User: The target is ribonuclease VapC from Verrucomicrobiota.

Target sequence: MSKDLLLDTSVVIGHLRGSIDVLALANHQEELFLPLVALGELYKGALASNRPEHNRREIDDFLLIAGLLHPDSATADAYAYISVQLKCKGVPIPENDIWIAAVALECNMPLATRDAHFRKVDGLELIFW

Starting nanobody, numbered sequentially like the target: QVQLVESGGGSVQAGGSLRLSCAASGSISSIKYMGWFRQAPGKEREGVAALYLKKGATYYANSVKGRFTVSLDNAKNTVYLQMNSLKPEDTALYYCAAGSEGARLWLKQEGYAYWGQGTQVTVSA

In silico complex, binder last:
């Protein structure tokens, strides 16, 4: 019935800044997951910020409510498929977004996002927050 | 009907490493999470790390992030806790646990029905 949710970087940023509340928006029965690439983007943002240690702590606290997913060879297969599909359609999206989409397709998970780029990926179940 | 057997505890100086093992046997097909908890003298039992077996997601307490790594050997039904850069504050009795219920309870003991007897880790200054 309920599916577990994959979160992208934009949703986590929105949550940490208070513009959305992930826990209010998600069904209580759904596990929340974050792909490793999105964590990398969040850490990069923290390092570049005016409060890097504070922002890192907030990200690490968020990982108490969302599990971290690591890519594997099945993720790589999905990445390759999506990359070729987008190239054939002439509608590129950022490379990190392709990796995030690959995790969502591989795991058969809806992707919660604030980024319309993901509409370009065929077969991806999207939830816009 | 799940049996959990921990091993690998011991004494080590601060800065050292240990690897704990937890072998699961019995009716293990229903288990979704395996986790590590610890209890220091006079303290409450606290969650340390957990692994969602089906999707390989990992969860860590903030006090151990970057130092501890949880992993799975599916062939042996064994979960490991690699503990690096150990501190005296890591001294505790470490328990393996397994569970199948709840969302977002992976570092909370309420999510776990099966428990090992524990293995002692002692980190000297």
């Amino acid at each position: 019935m309920s599916k577990d949710l994959l979160l992208d970087t934009s949703v986590v940023i929105g949550h940490l800044r208070g513009s959305i509340d992930v826990l209010a928006l998600a069904n209580h029965q759904e596990e929340l997951f974050l792909p490793l690439v999105a964590l990398g983007e969040l850490y990069k943002g923290a390092l570049a910020s005016n409060r890097p240690e504070h922002n890192r702590r907030e990200i690490d606290d968020f990982l108490l409510i969302a599990g971290l997913l690591h890519p594997d060879s099945a993720t790589a297969d999905a990445y390759a498929y999506i990359s070729v599909q987008l190239k054939c359609k002439g509608v590129p999206i950022p490379e990190n977004d392709i990796w995030i989409a690959a995790v969502a397709l591989e795991c058969n998970m809806p992707l919660a996002t604030r980024d319309a780029h993901f509409r370009k990926v065929d077969g991806l179940e999207l939830i816009f927050w | 009907q799940v049996q959990l057997v921990e091993s690998g505890g011991g004494s080590v100086q601060a800065g050292g490493s240990l690897r704990l093992s937890c072998a699961a046997s019995g009716s293990i097909s229903s288990i979704k999470y395996m986790g590590w908890f610890r209890q220091a003298p006079g303290k409450e039992r606290e969650g340390v790390a957990a692994l969602y077996l089906k999707k390989g997601a990992t969860y860590y307490a903030n006090s151990v992030k970057g130092r501890f790594t949880v992993s799975l050997d599916n062939a042996k039904n064994t979960v490991y806790l690699q503990m690096n850069s150990l501190k005296p504050e890591d001294t505790a009795l470490y328990y393996c646990a397994a569970g199948s219920e709840g969302a977002r309870l992976w570092l909370k003991q309420e999510g776990y029905a099966y428990w090992g007897q524990g293995t002692q880790v002692t980190v000297s200054a």

Expert: None of these binders has been made or tested, so every structure and binding effect is a prediction.

User: The binder's CDR2 Lys55 lies against target Met109. In CDR3, Gly102 grazes target Glu31 and Leu105 has no lasting contact. Does K55Y/G102S/L105P strengthen binding?

Expert: Yes, predicted binding strengthens, and this variant becomes the template. Tyr55 nestles among target Phe33, Leu69, Cys107 and Met109, Ser102 hydrogen-bonds to Glu31, and Pro105 meets Ile65. The binder's Arg104 trades a hydrogen bond with target Glu31 for one with His28, and its Trp106 leaves Ile65. An aromatic ring plausibly suits that hydrophobic patch better than lysine, though the three mutations cannot be credited separately.

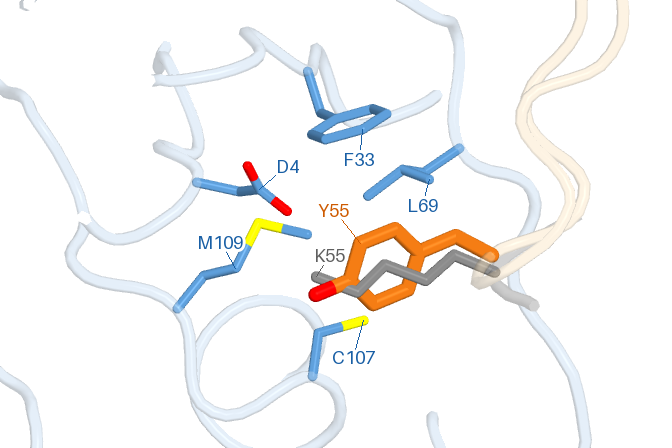
K55Y beside target Asp4, Phe33, Leu69, Cys107 and Met109, with the old side chain gray, the new one orange and the target blue. The close-ups each come from a single predicted structure, whose polar contacts are dashed; the description keeps to bonds found in a majority of the models.

User: Binder Ala57 rests on target Phe33 and Gly67, and Pro105 on Ile65. Arg104 touches target Leu32 and hydrogen-bonds to the backbone of Asn27, His28 and Glu30. What does A57I/R104V/P105L do to the strength of the complex?

Expert: It weakens it greatly in the prediction, leaving no reliable binding mode. Valine cannot reproduce arginine's hydrogen bonds to that loop, and isoleucine may crowd the space alanine occupies, but the effects are entangled.

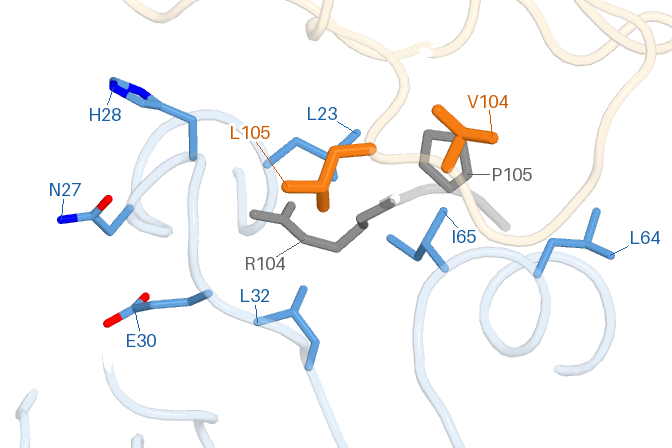
R104V/P105L with target Leu23, Asn27, His28, Glu30, Leu32, Leu64 and Ile65.

User: Binder Tyr55 sits in the hydrophobic patch, and Ser102 bonds to target Glu31. With Y55W/S102K, does the binder become less sticky?

Expert: Yes, it is predicted to be far less sticky, and cannot be placed with confidence. Tryptophan may be too bulky for the patch, or lysine too long for serine's spot despite its suitable charge.

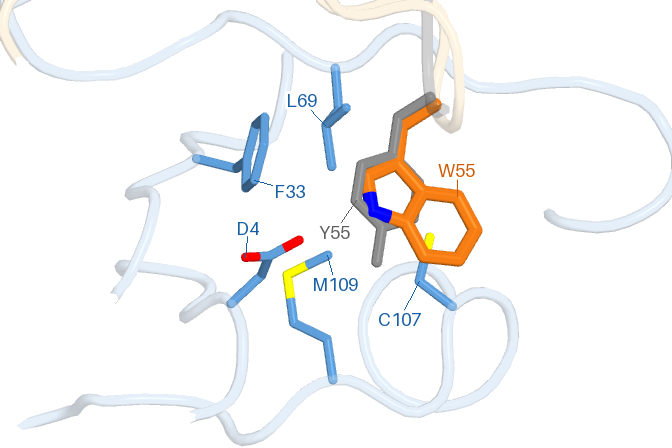
Y55W with target Asp4, Phe33, Leu69, Cys107 and Met109.

User: In CDR2, Tyr52 hydrogen-bonds to target Asp4 and contacts Glu31 and Phe33. CDR3 Lys108 has no regular partner. How would binding shift with Y52R/K108L?

Expert: It would be expected to strengthen, and both mutations enter the template. Arg52 keeps the contacts with Glu31 and Phe33 and forms salt bridges to Asp4 and Glu31, while binder Ser102 settles against Glu31. A positive charge between two acidic residues is the likely explanation, although Leu108, still off the interface, could help indirectly.

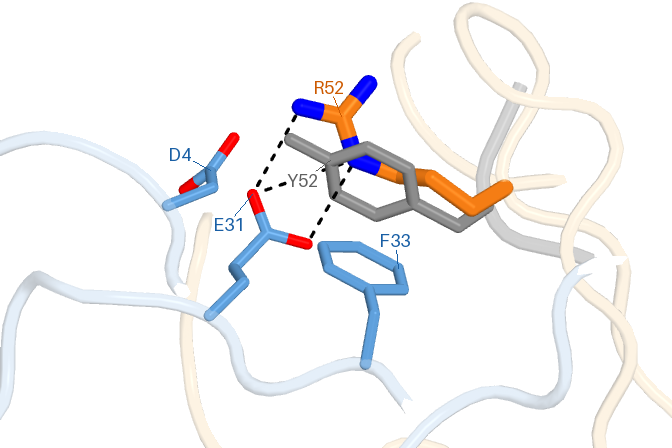
Y52R with target Asp4, Glu31 and Phe33.

User: CDR2 Gly56 only brushes target Leu68 and His70. Does G56N strengthen binding?

Expert: Yes, computed binding improves, and Asn56 joins the template. It brushes the same two residues just as lightly, so the contacts do not explain the gain.

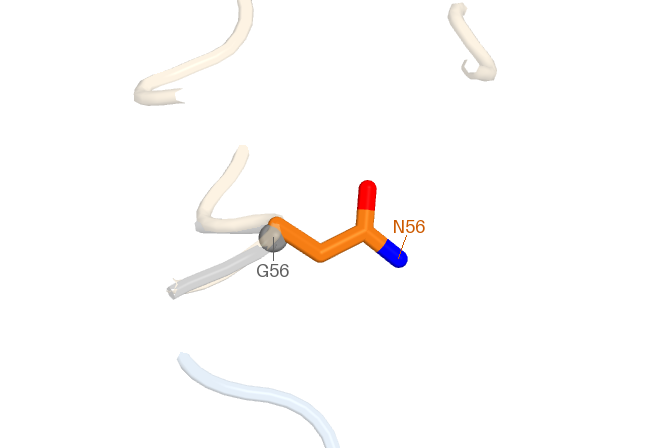
G56N, with no target residue near enough to draw.

User: Binder Asn56 has those faint contacts, and Pro105 now just skims target Leu64 and Ile65. What does N56G/P105H do to the complex?

Expert: It weakens the modelled complex greatly, even though His105 leans on Leu64 and Gly56 keeps the faint contacts. Reversing the helpful G56N probably costs something, and losing proline may loosen CDR3.

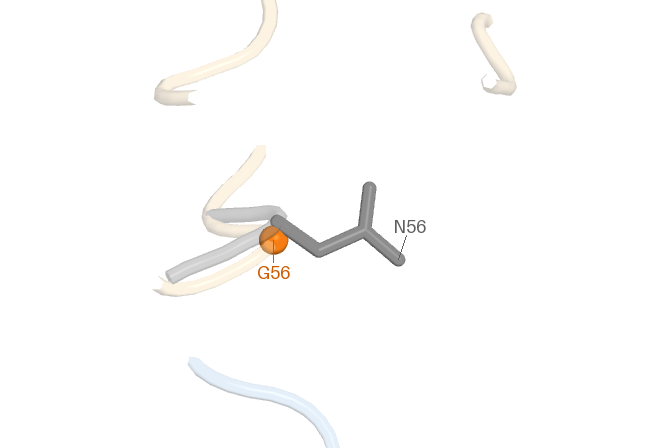
N56G, with no target residue within drawing range.

User: Binder Arg52 bridges target Asp4 and Glu31. Tyr55, besides filling its patch, now touches and hydrogen-bonds to Asp4. Is the R52Y/Y55K variant less sticky?

Expert: Yes, much less by prediction, with no dependable docked position. Restoring both starting residues removes the salt-bridging arginine and the ring in the patch together, which probably undermines CDR2's hold.

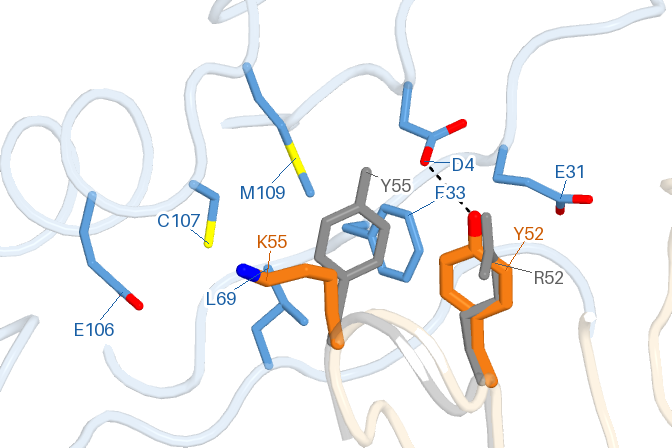
R52Y/Y55K with target Asp4, Glu31, Phe33, Leu69, Glu106, Cys107 and Met109.

User: CDR1 Tyr33 lies against target Glu31 and hydrogen-bonds to it. How would binding shift with Y33T?

Expert: It is predicted to weaken sharply. Thr33 keeps no lasting contact with the target. It has a hydroxyl too, but is presumably too short to bring it to Glu31.

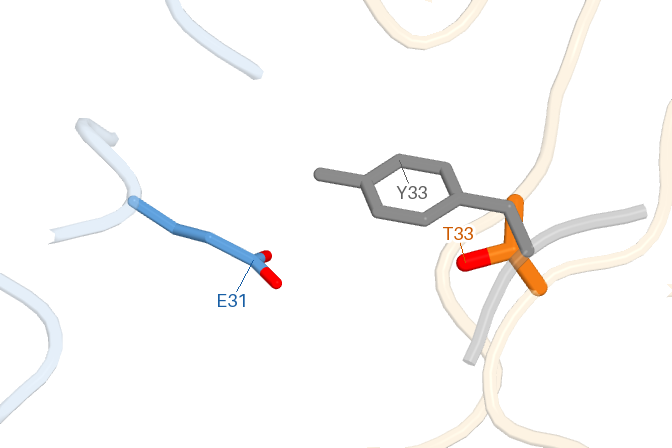
Y33T with target Glu31.

User: CDR3 Leu107 makes only glancing contact with target Leu64. Does L107G strengthen binding?

Expert: Yes, predicted binding is stronger, and the template takes Gly107. The glycine has no steady contact, but neighboring Trp106 now rests on target Leu64 and hydrogen-bonds to its backbone, and binder Lys32 forms a salt bridge with Glu31. In exchange, Arg52 and Ser102 pack less against Glu31, and Arg104 loses its bond to Asn27. Glycine may give the loop freedom to seat the tryptophan.

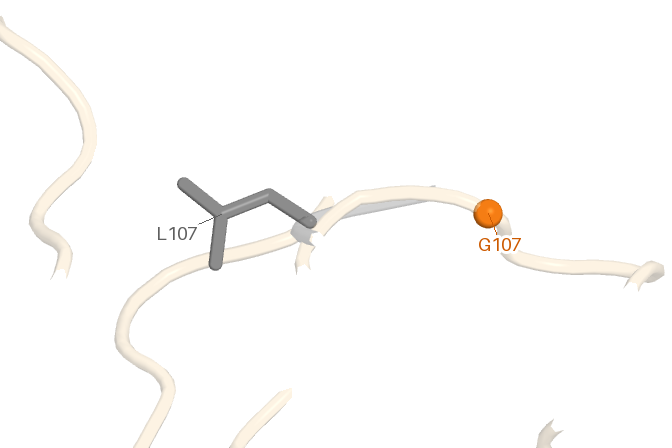
L107G, with the old binder laid onto the new pose and no target residue close enough to show.

User: Binder Tyr55 still contacts target Asp4, Phe33, Leu69, Cys107 and Met109. What does Y55E do to the strength of the complex?

Expert: It weakens it severely in the prediction, and no trustworthy arrangement emerges. This single mutation shows that the position matters in its own right. Glutamate removes the ring and would put a negative charge beside Asp4 and a hydrophobic surface, both likely unfavorable.

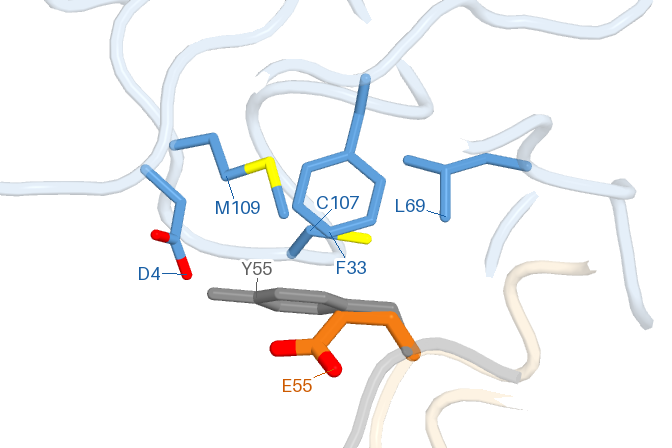
Y55E with target Asp4, Phe33, Leu69, Cys107 and Met109.

User: Binder Tyr33 holds target Glu31, Tyr55 occupies the patch, and Leu108 has no stable contact. Does Y33V/Y55K/L108N make the binder less sticky?

Expert: Yes, far less sticky as modelled, with its placement uncertain. Valine cannot hydrogen-bond to Glu31, and lysine lacks a flat face for the patch. Either loss could suffice, so little can be said about Asn108.

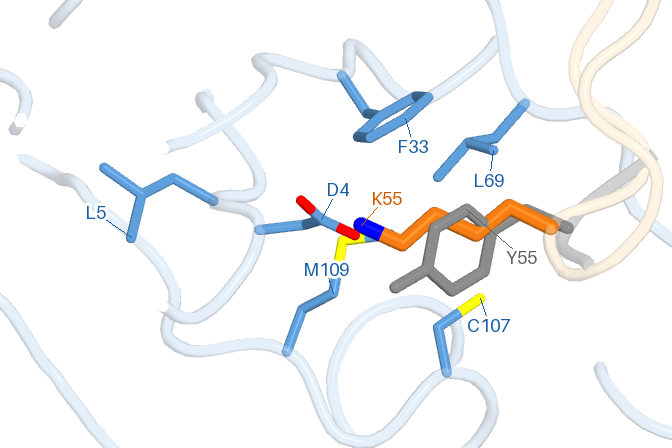
Y55K, laid onto the earlier design's pose, with target Asp4, Leu5, Phe33, Leu69, Cys107 and Met109.

User: CDR3 Ser100 makes no consistent contact with the target. How would binding shift with S100T?

Expert: The prediction is that it would hardly shift, so the template keeps serine. Thr100 also stays off the target, where an extra methyl group seems to matter little.

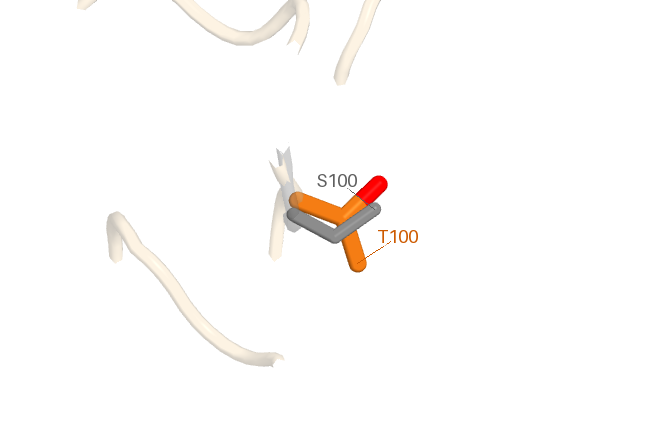
S100T, with no target residue near enough to draw.

User: Binder Tyr33 bonds to target Glu31, and Tyr55 to Asp4 at the patch. CDR2 Tyr59 covers target Ala66 and Gly67 and bonds to the Gly67 backbone. Does Y33K/Y55N/Y59W strengthen binding?

Expert: No, predicted binding gets much weaker, and no convincing complex forms. Lysine could in principle pair with Glu31, but asparagine is small and polar for the patch, and tryptophan lacks Tyr59's hydroxyl. Their separate effects are unknown.

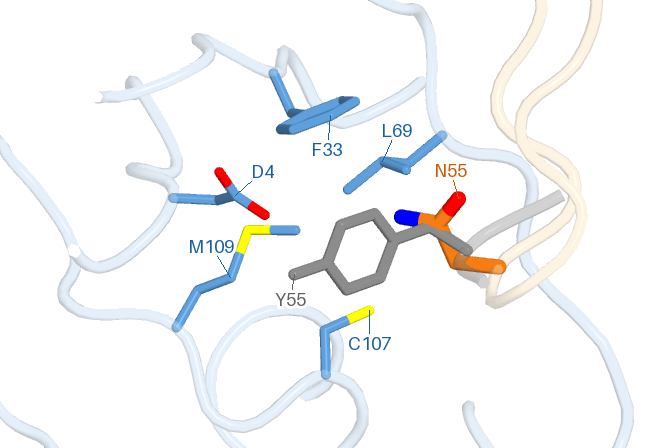
Y55N, laid onto the earlier design's pose, with target Asp4, Phe33, Leu69, Cys107 and Met109.

User: Near Tyr55 and its patch, binder Thr58 makes a backbone-to-backbone hydrogen bond with target Leu68 and another bond to His70. What does Y55W/T58I do to the complex?

Expert: It is computed to weaken it greatly, with no well-defined fit. Isoleucine has no hydroxyl to offer His70. Both variants carrying Trp55 fare badly, suggesting that a larger ring is no substitute, though each includes a second mutation.

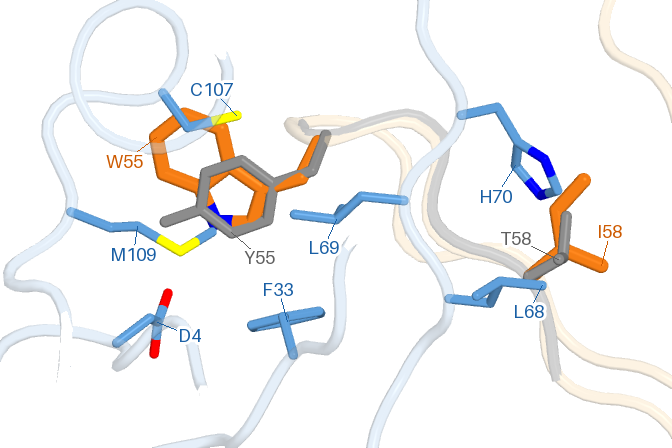
Y55W/T58I, laid onto the earlier design's pose, with target Asp4, Phe33, Leu68, Leu69, His70, Cys107 and Met109.

User: CDR1 Lys32 forms a salt bridge with target Glu31, and CDR3 Trp106 rests on and bonds to Leu64. Is K32V/W106V less sticky?

Expert: Yes, it is predicted to be less sticky, though the drop is milder than the earlier ones. Neither valine stays in touch with the target, while the binder's framework Lys65 picks up contact with Asp60. The lost charge and lost aromatic surface may both contribute.

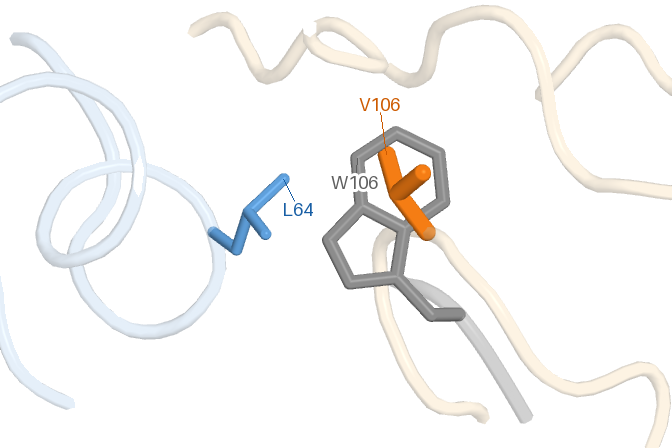
W106V with target Leu64.

User: Binder Tyr33 still touches and bonds to target Glu31. How would binding shift with Y33N?

Expert: It would be expected to weaken greatly. Asn33 has no steady contact, Lys32 loses its salt bridge, and Tyr59 loses its bond to target Gly67. Binder Arg52 and Ser102 close in on Glu31 without compensating. As with threonine, a short polar side chain apparently cannot replace tyrosine's reach and bulk.

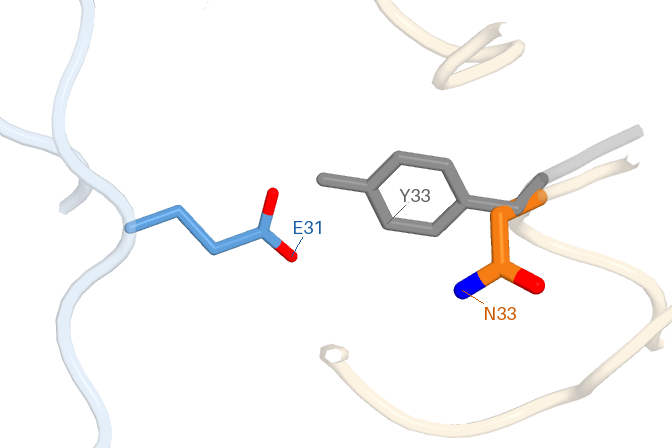
Y33N with target Glu31.

User: CDR3 Gly111 and Ala113 have no lasting target contacts. Does G111K/A113S strengthen binding?

Expert: Yes, predicted binding strengthens, and this becomes the template. Neither new residue engages the target. Binder Arg52 and Ser102 regain packing against Glu31, and Lys65 meets Asp60. Meanwhile the Lys32 salt bridge, Tyr33's packing against Glu31 and Tyr59's bond to Gly67 disappear. These trades do not clearly explain the gain, which may come from a change in loop shape.

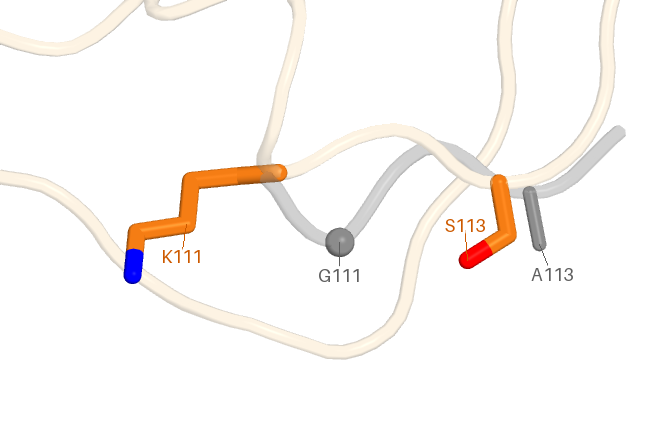
G111K/A113S, with no target residue close enough to show.

User: Which design is best overall?

Expert: The current template, which carries Y52R/K55Y/G56N/G102S/L105P/L107G/K108L/G111K/A113S. Its predicted binding is far better than the starting design's, and its interface is modelled with confidence.

Final sequence: QVQLVESGGGSVQAGGSLRLSCAASGSISSIKYMGWFRQAPGKEREGVAALRLKYNATYYANSVKGRFTVSLDNAKNTVYLQMNSLKPEDTALYYCAAGSESARPWGLQEKYSYWGQGTQVTVSA

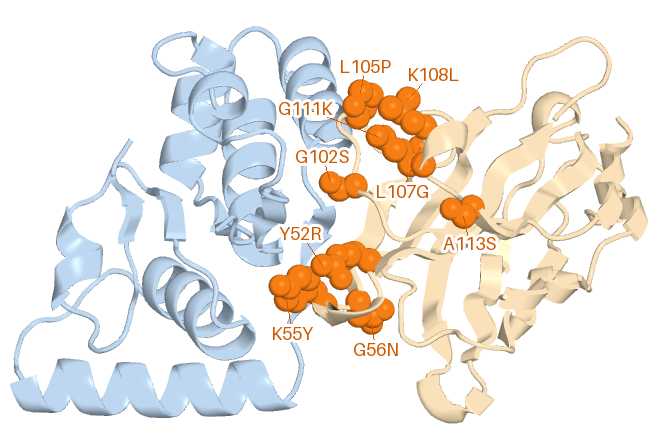
The whole final complex, with the target pale blue, the binder pale orange and side chains that differ from the start as orange spheres.

User: What does this target want from a binder?

Expert: The predictions favor a tyrosine at binder position 55, covering target Phe33, Leu69, Cys107 and Met109 while bonding to Asp4. For the acidic pair Asp4 and Glu31, they favor arginine at 52, with Tyr33 reaching Glu31 and a small Ser102 alongside.

Other contacts appear worth keeping, although none is tested alone. Binder Ala57, Thr58 and Tyr59 follow the target from Ala66 to His70, and framework Asn62 and Lys65 give polar partners to Asp61 and Asp60. Arg104 bonds to the backbone of the target's Asn27–Glu30 loop, while Pro105 and Trp106 cover Leu64. Asn56 and Gly107 each help in the predictions with little direct contact.

The clearest things to avoid are a negative charge at binder position 55 and short side chains at 33. Variants with lysine, asparagine or tryptophan at 55, or valine at 104 or 106, are also predicted to bind more weakly, but always in company with other mutations.